The target is a heavy metal-binding domain-containing protein from Bacteroides. The site in question is a set of strands and one side of a helix, and the binder is an antibody Fv with a heavy and a light chain.

Target sequence: MIDYSMLTKEGYFVTESNSVSFDYEAIGSIYAVEVGGWVSKDGRPEPTDLKEKYYINSNHKQVYQTPSLQKAYRNLANKLKSVGANGLINLKVNFTTDSSIGNPQKIVITGMAIKK

Starting binder: VH: QVQLVQSGAEVKKPGSSVKVSCKASGGTFSNYEIGWVRQAPGQGLEWVGSVIPRFGITNYARKFQGRVTITADKSSNIAYMELTSLRFEDTAVYYCAREKKPKGELFVLLPLGGMDVWGQGTTVTVSS VL: QSALTQPPSASGSPGQSVTISCTGTYNDYVLETPVSWYQQHAGKVPKLMIFEDSKRPSGVPDRFSGSKSGNTASLTVSGLQAEDEADYYCSSFDLVKEERVFGGGTKLTVL

Structure prediction before any mutation:
């Protein structure tokens, strides 16, 4: 279930469908990406050495933060505003759960920015 | 028949800066993404960054983040790439290129169509 | 060095077919976006040969074809001609890093 209420409460028309019953201008395809990662409990960034990151987290009370869908939608809303769009169609949300070192979970949102 | 015409060759000292221009003629510029790609002697193509002139939206390769600034003047159809703190390994031919616009879209906002128009290249030589 | 790996060289005789591979080397979104292919003759600017994985721009002969399956894109040049001798680069956009990536290039020799 994709929750895009952050966008609709800001007044954007949003649909996963690539077909709508109204005329519109297709401004262009847009995207937003958010990536998960390990952080300290106070939110400080992890070491840049990914091997060190995974080996030291238990001693420093590090926690994994999943990608923030809220931040992804905020970035997408900012992009919609910057191009003068009032809608987003053909919305696709991909959430990867890769567990390998150096490949954290990712949220990738794509869609077509429109002017209704 | 859009053409991208770049500024002339530059010889620079290490630690200095270079600003290369790219002017579109024969067509619209502001609706497209303009990318910058370099090629060191005997090496492959390396993407530097891009700008969408209509909105001023930029993307930079992480390798160049903090040293590169890409701008555009949509009224004159000129894009610029400025690279600072030059090193010997920055010696290369620098190309600008236009991203192909998808049919039925007003602007290139996601560069998925490939670079279909290339400038002639600008040789930047960094030597002391 | 590149997130896209190509063989450094390929060769074929006139009239043969050659396939050049382009494989993602990171667990990034490099090949989740459409792939484009570029031809570059020595001393010349690159030329777009394939976009959106398999489409040809106007003026590119149909003996150039592209495909993508899994984490590998391929450029096939059939009916090789002497003029096909050039360097070939694949490219795609990494949505996570927000950067375009080029493969290391393949030098195609026509024997």
């Amino acid at each position: 279930m994709i929750d895009y209420s952050m966008l609709t409460k800001e007044g954007y028309f949003v649909t996963e469908s690539n077909s709508v019953s109204f005329d519109y201008e297709a401004i262009g395809s847009i995207y937003a990406v958010e990536v998960g990662g390990w952080v300290s409990k106070d939110g400080r960034p992890e070491p840049t050495d990914l091997k060190e990151k995974y080996y030291i987290n238990s001693n420093h009370k590090q926690v994994y933060q999943t990608p923030s869908l809220q931040k992804a939608y905020r970035n997408l809303a900012n992009k919609l505003k910057s191009v003068g769009a009032n809608g987003l169609i053909n919305l696709k949300v991909n959430f990867t759960t890769d567990s390998s070192i150096g490949n954290p979970q990712k949220i990738v949102i794509t869609g077509m920015a429109i002017k209704k | 028949q859009v053409q991208l015409v770049q500024s002339g060759a530059e010889v620079k000292k290490p630690g200095s800066s270079v600003k290369v221009s790219c002017k579109a003629s024969g067509g619209t510029f502001s609706n497209y993404e303009i990318g910058w790609v370099r090629q060191a002697p005997g090496q492959g193509l390396e993407w530097v960054g891009s700008v969408i002139p209509r909105f001023g939206i930029t993307n930079y390769a992480r390798k160049f983040q903090g040293r590169v600034t890409i701008t555009a003047d949509k009224s004159s159809n000129i894009a610029y790439m400025e690279l600072t703190s030059l090193r010997f390994e920055d010696t290369a031919v620098y190309y600008c290129a236009r991203e192909k616009k998808p049919k039925g879209e007003l602007f290139v906002l996601l560069p998925l169509g490939g670079m279909d128009v290339w400038g002639q290249g600008t040789t930047v030589t960094v030597s002391s | 060095q590149s997130a896209l790996t190509q063989p450094p060289s390929a060769s074929g005789s006139p009239g043969q077919s050659v396939t050049i591979s382009c494989t993602g080397t990171y667990n990034d979104y490099v090949l989740e976006t459409p792939v484009s292919w570029y031809q570059q003759h020595a001393g010349k600017v690159p030329k777009l040969m394939i976009f959106e994985d398999s489409k040809r721009p106007s003026g590119v002969p149909d003996r150039f074809s592209g495909s993508k399956s899994g984490n590998t894109a391929s450029l096939t040049v059939s009916g090789l001609q002497a003029e096909d001798e050039a360097d070939y680069y694949c490219s795609s956009f990494d949505l996570v890093k927000e950067e375009r990536v080029f493969g290391g290039g393949t030098k195609l020799t026509v024997l």

All structures and binding effects described here come from computer prediction, with none measured in a laboratory. Residues are numbered sequentially along each chain, without an antibody numbering scheme. Each round edits the best design so far, called the reference, and is compared with it.

Problem: The edits are F to K at heavy position 55, L to Y at heavy position 106 and N to L at light position 27. Heavy F55 rests on target V83, heavy L106 lies against target E25 and pairs with the backbone of target A26 and I27, and light N27 grazes target N103 and K106. How do the edits alter recognition of the target?

Solution: Predicted recognition worsens greatly. No reliable pose emerges, so contacts cannot show which edit is responsible.

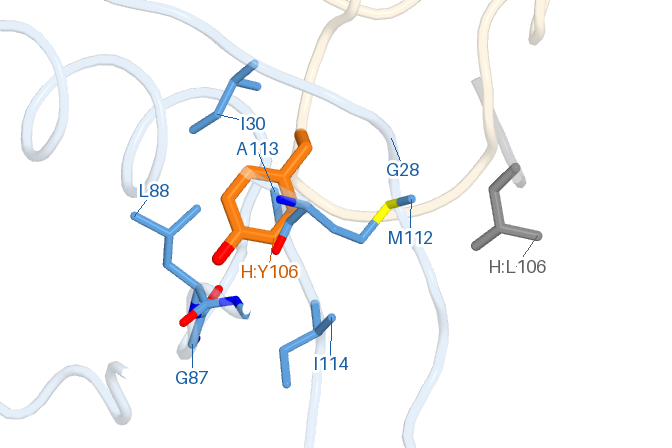
L to Y at heavy position 106 is overlaid on the earlier pose near target G28, I30 and M112, with the old side chain gray, the new one orange and target residues blue. In every panel, a dashed line is a polar contact in that particular model; the text goes by what most predictions agree on, which may be fewer bonds.

Problem: The edit is F to K at heavy position 55 alone, replacing the ring that sits on target V83. How is the thermodynamic favourability of binding affected?

Solution: It is predicted to go down sharply, and the binder has no dependable placement. A charged lysine is probably a poor partner for the nonpolar valine. This edit could by itself account for the previous round.

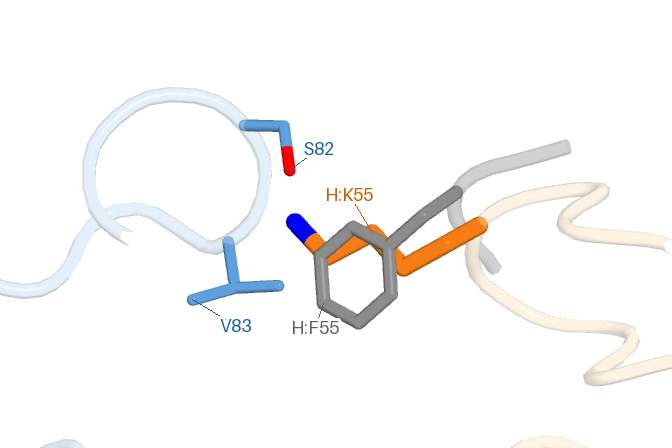
F to K at heavy position 55, beside target S82 and V83.

Problem: The edits are F to I at heavy position 55, E to V at heavy position 105 and L to I at light position 95. Heavy F55 touches target V83, and light L95 touches target Y31. Heavy E105 lies against target G28 and M112 and hydrogen-bonds to target S29, including its backbone. Do the edits improve, impair or maintain binding?

Solution: They are predicted to impair it severely, leaving the pose uncertain. Valine's side chain cannot make glutamate's hydrogen bonds, which is one possible cause among the three edits.

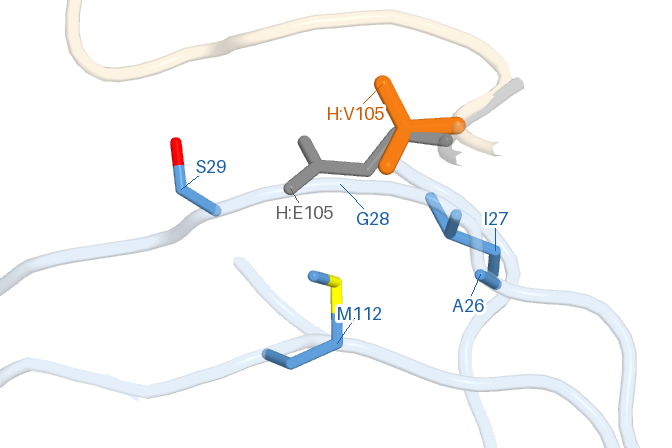
E to V at heavy position 105, near target G28, S29 and M112.

Problem: The edit is F to Y at heavy position 107, in CDR-H3. The phenylalanine leans on target I27 and shares a backbone hydrogen bond with it. Does the edit leave binding intact?

Solution: Yes, and predicted binding improves, so this design becomes the reference. Tyrosine keeps both contacts, which leaves the gain unexplained. Its hydroxyl may suit a partly exposed position.

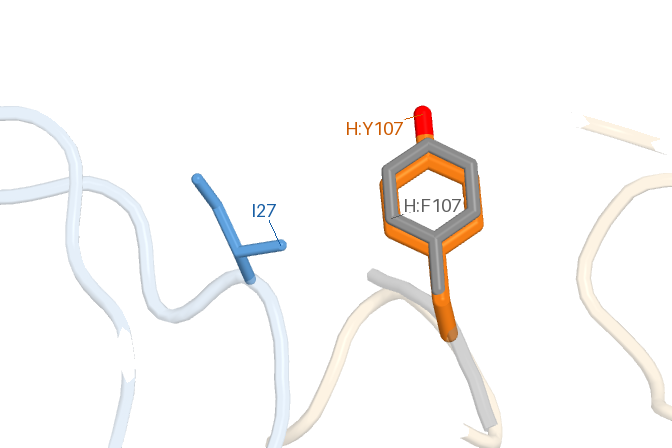
F to Y at heavy position 107, beside target I27.

Problem: The edits are Y to L at heavy position 32, L to I at heavy position 110 and V to G at light position 30. Only heavy L110 has steady contacts, with target S29 and Y31. Do the edits strengthen binding?

Solution: No, predicted binding stays about the same, and the reference stands. Heavy I110 keeps both neighbours and also reaches target I30, so either hydrophobic shape seems to fit.

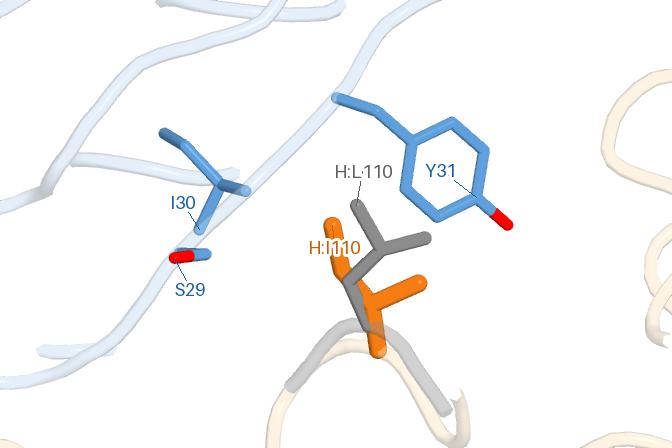
L to I at heavy position 110, with target S29, I30 and Y31.

Problem: The heavy edits are F to Y at position 55, E to Q at position 105 and D to G at position 116, joined by Y to F at light position 29. Heavy F55 meets target V83, heavy E105 bonds to target S29, heavy D116 has no steady partner, and light Y29 meets target K106. How does recognition change?

Solution: Predicted recognition worsens. Both new rings keep their partners. Heavy Q105 still touches target G28 and M112 but loses the hydrogen bonds to target S29, a plausible cause that this round does not isolate.

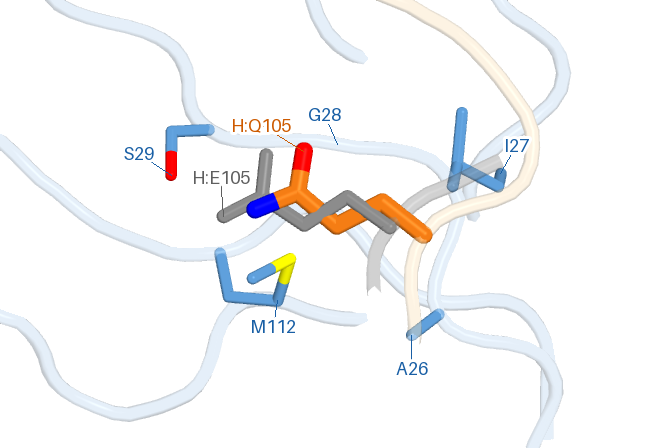
E to Q at heavy position 105, near target G28, S29 and M112.

Problem: The edit is Y to F at light position 29 alone, where the tyrosine lies against target K106. How is the favourability of binding affected?

Solution: It is essentially unaffected in the prediction, and the edit is not kept. Phenylalanine touches target V35, P104 and K106. The hydroxyl appears dispensable, which points to the other edits for the previous loss.

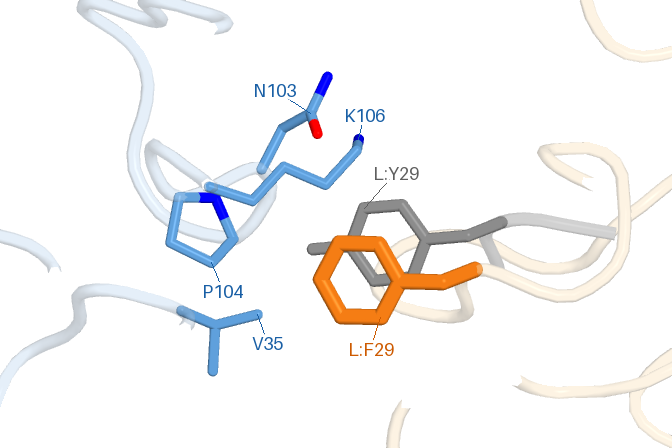
Y to F at light position 29, near target V35, P104 and K106.

Problem: The edit is E to T at heavy position 105, replacing the glutamate that bonds to target S29. Is it likely to improve, impair or maintain binding?

Solution: It is predicted to impair binding. Threonine stays against target G28 and M112 without bonding to target S29, and heavy L106 loses its backbone bond and packing with target I27. Glutamate's hydrogen bonds probably help hold this stretch of loop against the strand.

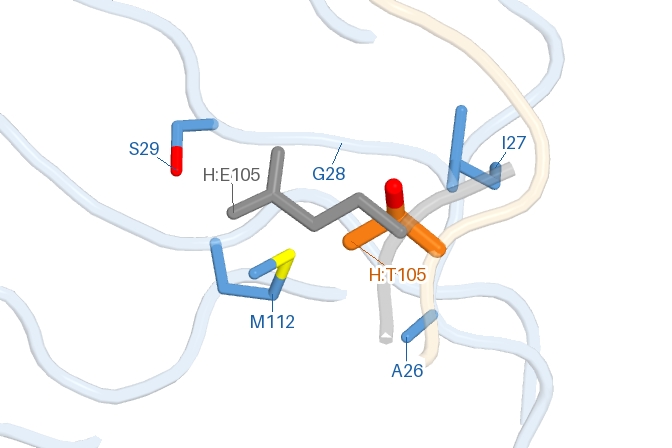
E to T at heavy position 105, near target I27, G28, S29 and M112.

Problem: The edits are L to K at heavy position 106, Y to F at light position 29 and L to G at light position 31. Heavy L106 touches target E25 and I27 while pairing with the strand's backbone. Light Y29 meets target K106, and light L31 has no steady contact. Does binding remain intact?

Solution: Yes, and it is predicted to improve, so all three edits enter the reference. Heavy K106 keeps the backbone pairing and adds a salt bridge to target E25, while neither edited light residue holds a steady contact. Matching the acid with a positive charge is the likeliest reason, though lysine is not tested alone.

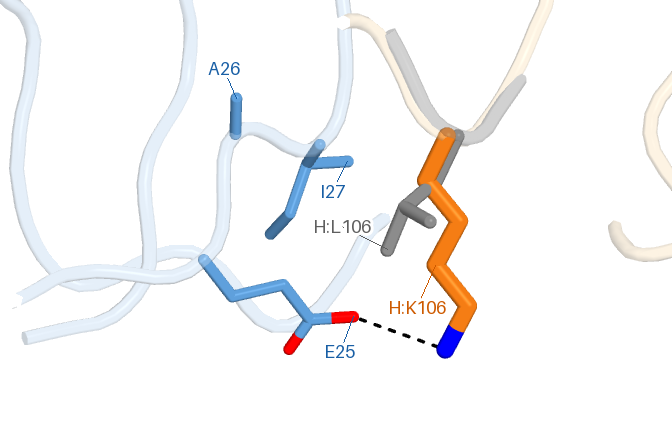
L to K at heavy position 106, with target E25, A26 and I27.

Problem: The edit is V to G at light position 30, where valine has no lasting contact with the target. Does it strengthen binding?

Solution: No, computed binding stays about the same, and the reference stands. Glycine makes no steady contact either, suggesting that this side chain matters little.

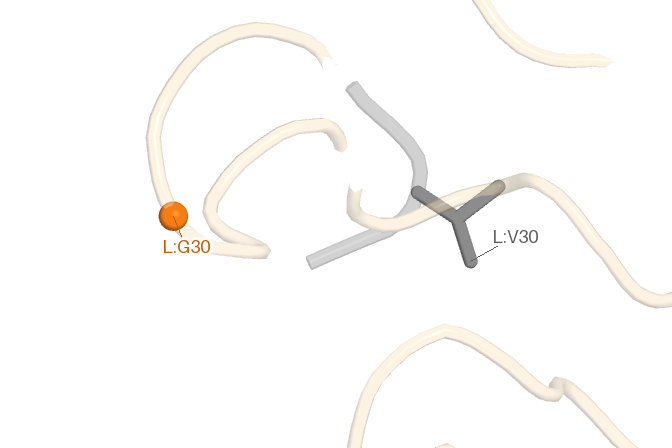
V to G at light position 30, with the old binder overlaid on the new pose and no target residue near enough to draw.

Problem: The heavy edits are K to P at position 106 and Y to D at position 107, replacing the residues that hold target E25, A26 and I27. The light edits are Y to D at position 26, which touches target N103, and E to K at position 98, which hydrogen-bonds to target Y31. How do they alter recognition?

Solution: Predicted recognition becomes far worse, with no trustworthy pose. Proline lacks the amide hydrogen used in strand pairing, and aspartate is a poor match for target I27. Either could contribute, as could the light edits.

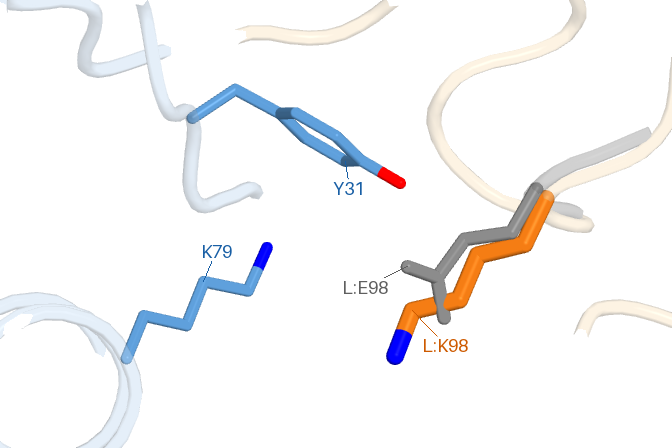
E to K at light position 98, overlaid on the earlier pose near target Y31 and K79.

Problem: The heavy edits are E to R at position 105, K to S at position 106 and Y to L at position 107. The old residues run along the target strand from E25 to S29. What happens to the favourability of binding?

Solution: It is predicted to fall steeply. Heavy R105 only brushes target S29, heavy S106 grazes target M112, and heavy L107 has no steady contact. Heavy R54 now forms a salt bridge with target E25, apparently too little to replace the lost strand pairing.

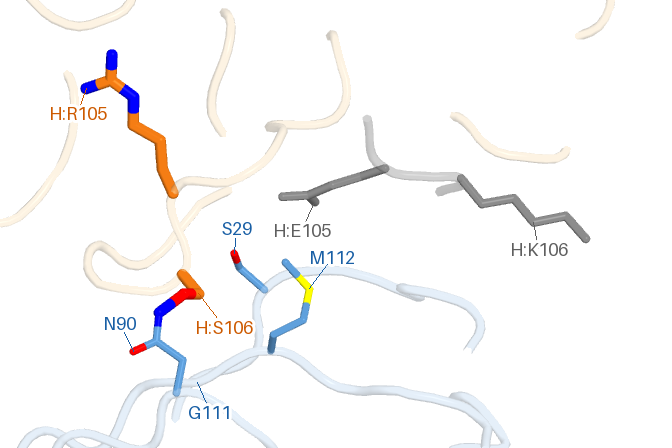
K to S at heavy position 106 and E to R at heavy position 105, with the old binder overlaid on the new pose near target S29 and M112.

Problem: The heavy edits are Y to L at position 32, E to R at position 33 and L to I at position 110, joined by V to G at light position 30. Only heavy L110 steadily touches the target, at S29 and Y31. Do the edits improve, impair or maintain binding?

Solution: They are predicted to improve it, and all four enter the reference. Heavy I110 adds target I30, and heavy E105 now also rests against target S29. The other three edits were neutral together on an earlier reference, which hints at heavy R33. It makes no steady contact, so any effect may be indirect, through charge or loop shape.

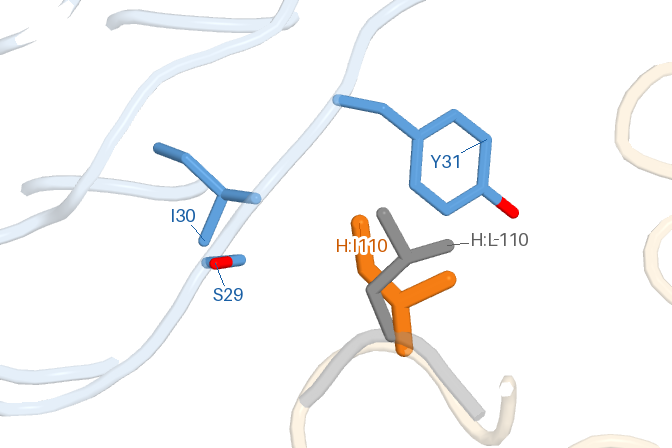
L to I at heavy position 110, beside target S29, I30 and Y31.

Problem: The edit is V to T at light position 96, where valine rests on target V35. Does it leave binding intact?

Solution: Yes, predicted binding is essentially untouched, and the reference keeps valine. Threonine touches target V33 instead, and its similar branched shape probably serves about as well.

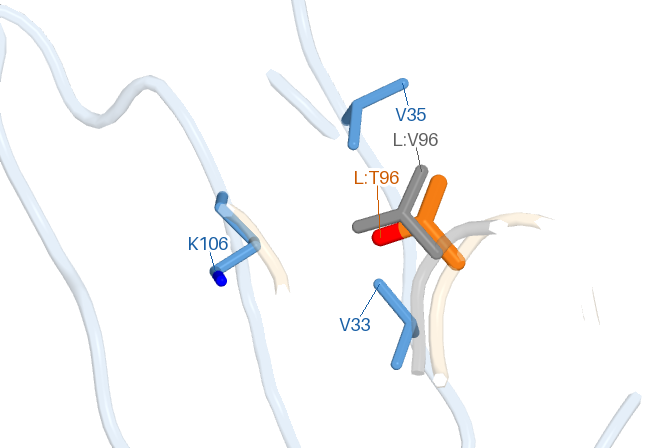
V to T at light position 96, near target V33, V35 and K106.

Problem: The edits are E to D at heavy position 105, K to M at heavy position 106 and F to A at light position 29. In the reference, these residues respectively bond to target S29, bridge to target E25 and touch target K106. Do the edits strengthen binding?

Solution: No, predicted binding gets much weaker, and no clear pose is found. Aspartate's shorter reach, methionine's lack of charge and the missing ring may each contribute.

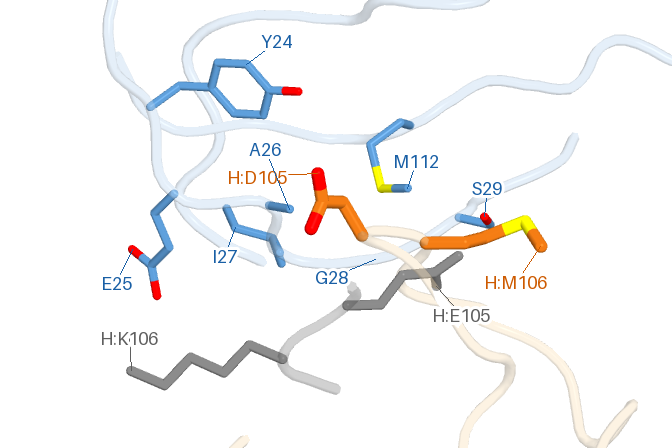
E to D at heavy position 105 and K to M at heavy position 106, overlaid on the earlier pose near target E25, S29 and M112.

Problem: The heavy edits are F to L at position 55, E to Q at position 105 and L to F at position 109. Heavy F55 covers target V83, heavy E105 bonds to target S29, and heavy L109 sits among target G28, I30 and V83. How is recognition altered?

Solution: Predicted recognition worsens greatly. Heavy L55 scarcely reaches target V83, and heavy Q105 bonds to target S29 only through that residue's backbone. Heavy F109 adds target I27 and S29, but its broader contact apparently cannot offset these losses, and its bulk may itself be unhelpful.

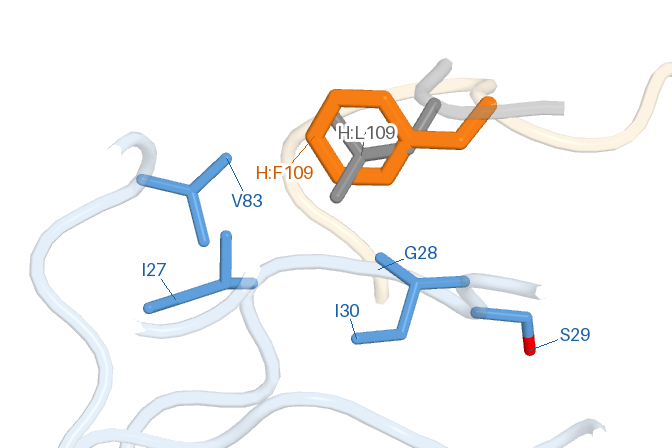
L to F at heavy position 109, among target I27, G28, S29, I30 and V83.

The best design is the reference from round thirteen: VH: QVQLVQSGAEVKKPGSSVKVSCKASGGTFSNLRIGWVRQAPGQGLEWVGSVIPRFGITNYARKFQGRVTITADKSSNIAYMELTSLRFEDTAVYYCAREKKPKGEKYVLIPLGGMDVWGQGTTVTVSS VL: QSALTQPPSASGSPGQSVTISCTGTYNDFGGETPVSWYQQHAGKVPKLMIFEDSKRPSGVPDRFSGSKSGNTASLTVSGLQAEDEADYYCSSFDLVKEERVFGGGTKLTVL

It differs from the start by heavy L32, R33, K106, Y107 and I110, and light F29, G30 and G31. It is predicted to bind far better than the starting binder, with moderate confidence in the modelled interface.

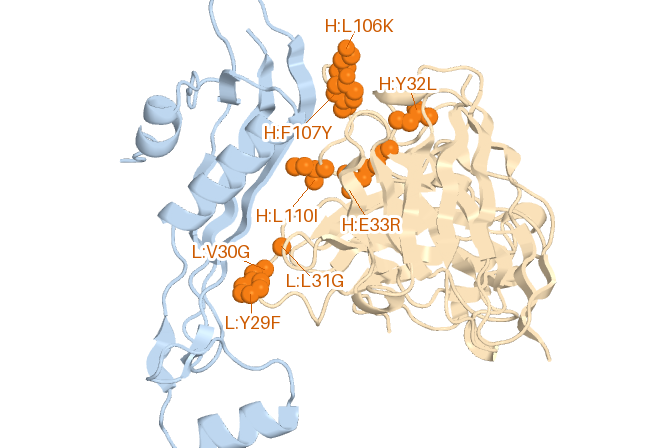
The whole final complex, with the target pale blue, the binder pale orange and side chains that differ from the start as orange spheres.

The predictions favour a binder whose CDR-H3 pairs its backbone with target A26 and I27. Along that strand they favour glutamate at heavy position 105 to hydrogen-bond with target S29, probably lysine at heavy position 106 to meet target E25, and tyrosine over phenylalanine at heavy position 107 against target I27.

Around this core, the favoured design places nonpolar heavy F55 and L109 on target V83, and heavy I110 along target S29 to Y31. Light F93, L95 and E98 surround target Y31, with light E98 also bridging to target K79, although none of these three is tested alone. Light positions 29 and 96 tolerate conservative edits, light position 30 tolerates glycine, and arginine at heavy position 33 may help indirectly.

The predictions most directly disfavour lysine at heavy position 55 and threonine at heavy position 105. Every variant replacing heavy F55 or E105 fares worse, though most carry other edits too. Even conservative replacements there are best avoided, as are edits likely to break the backbone pairing with the target strand.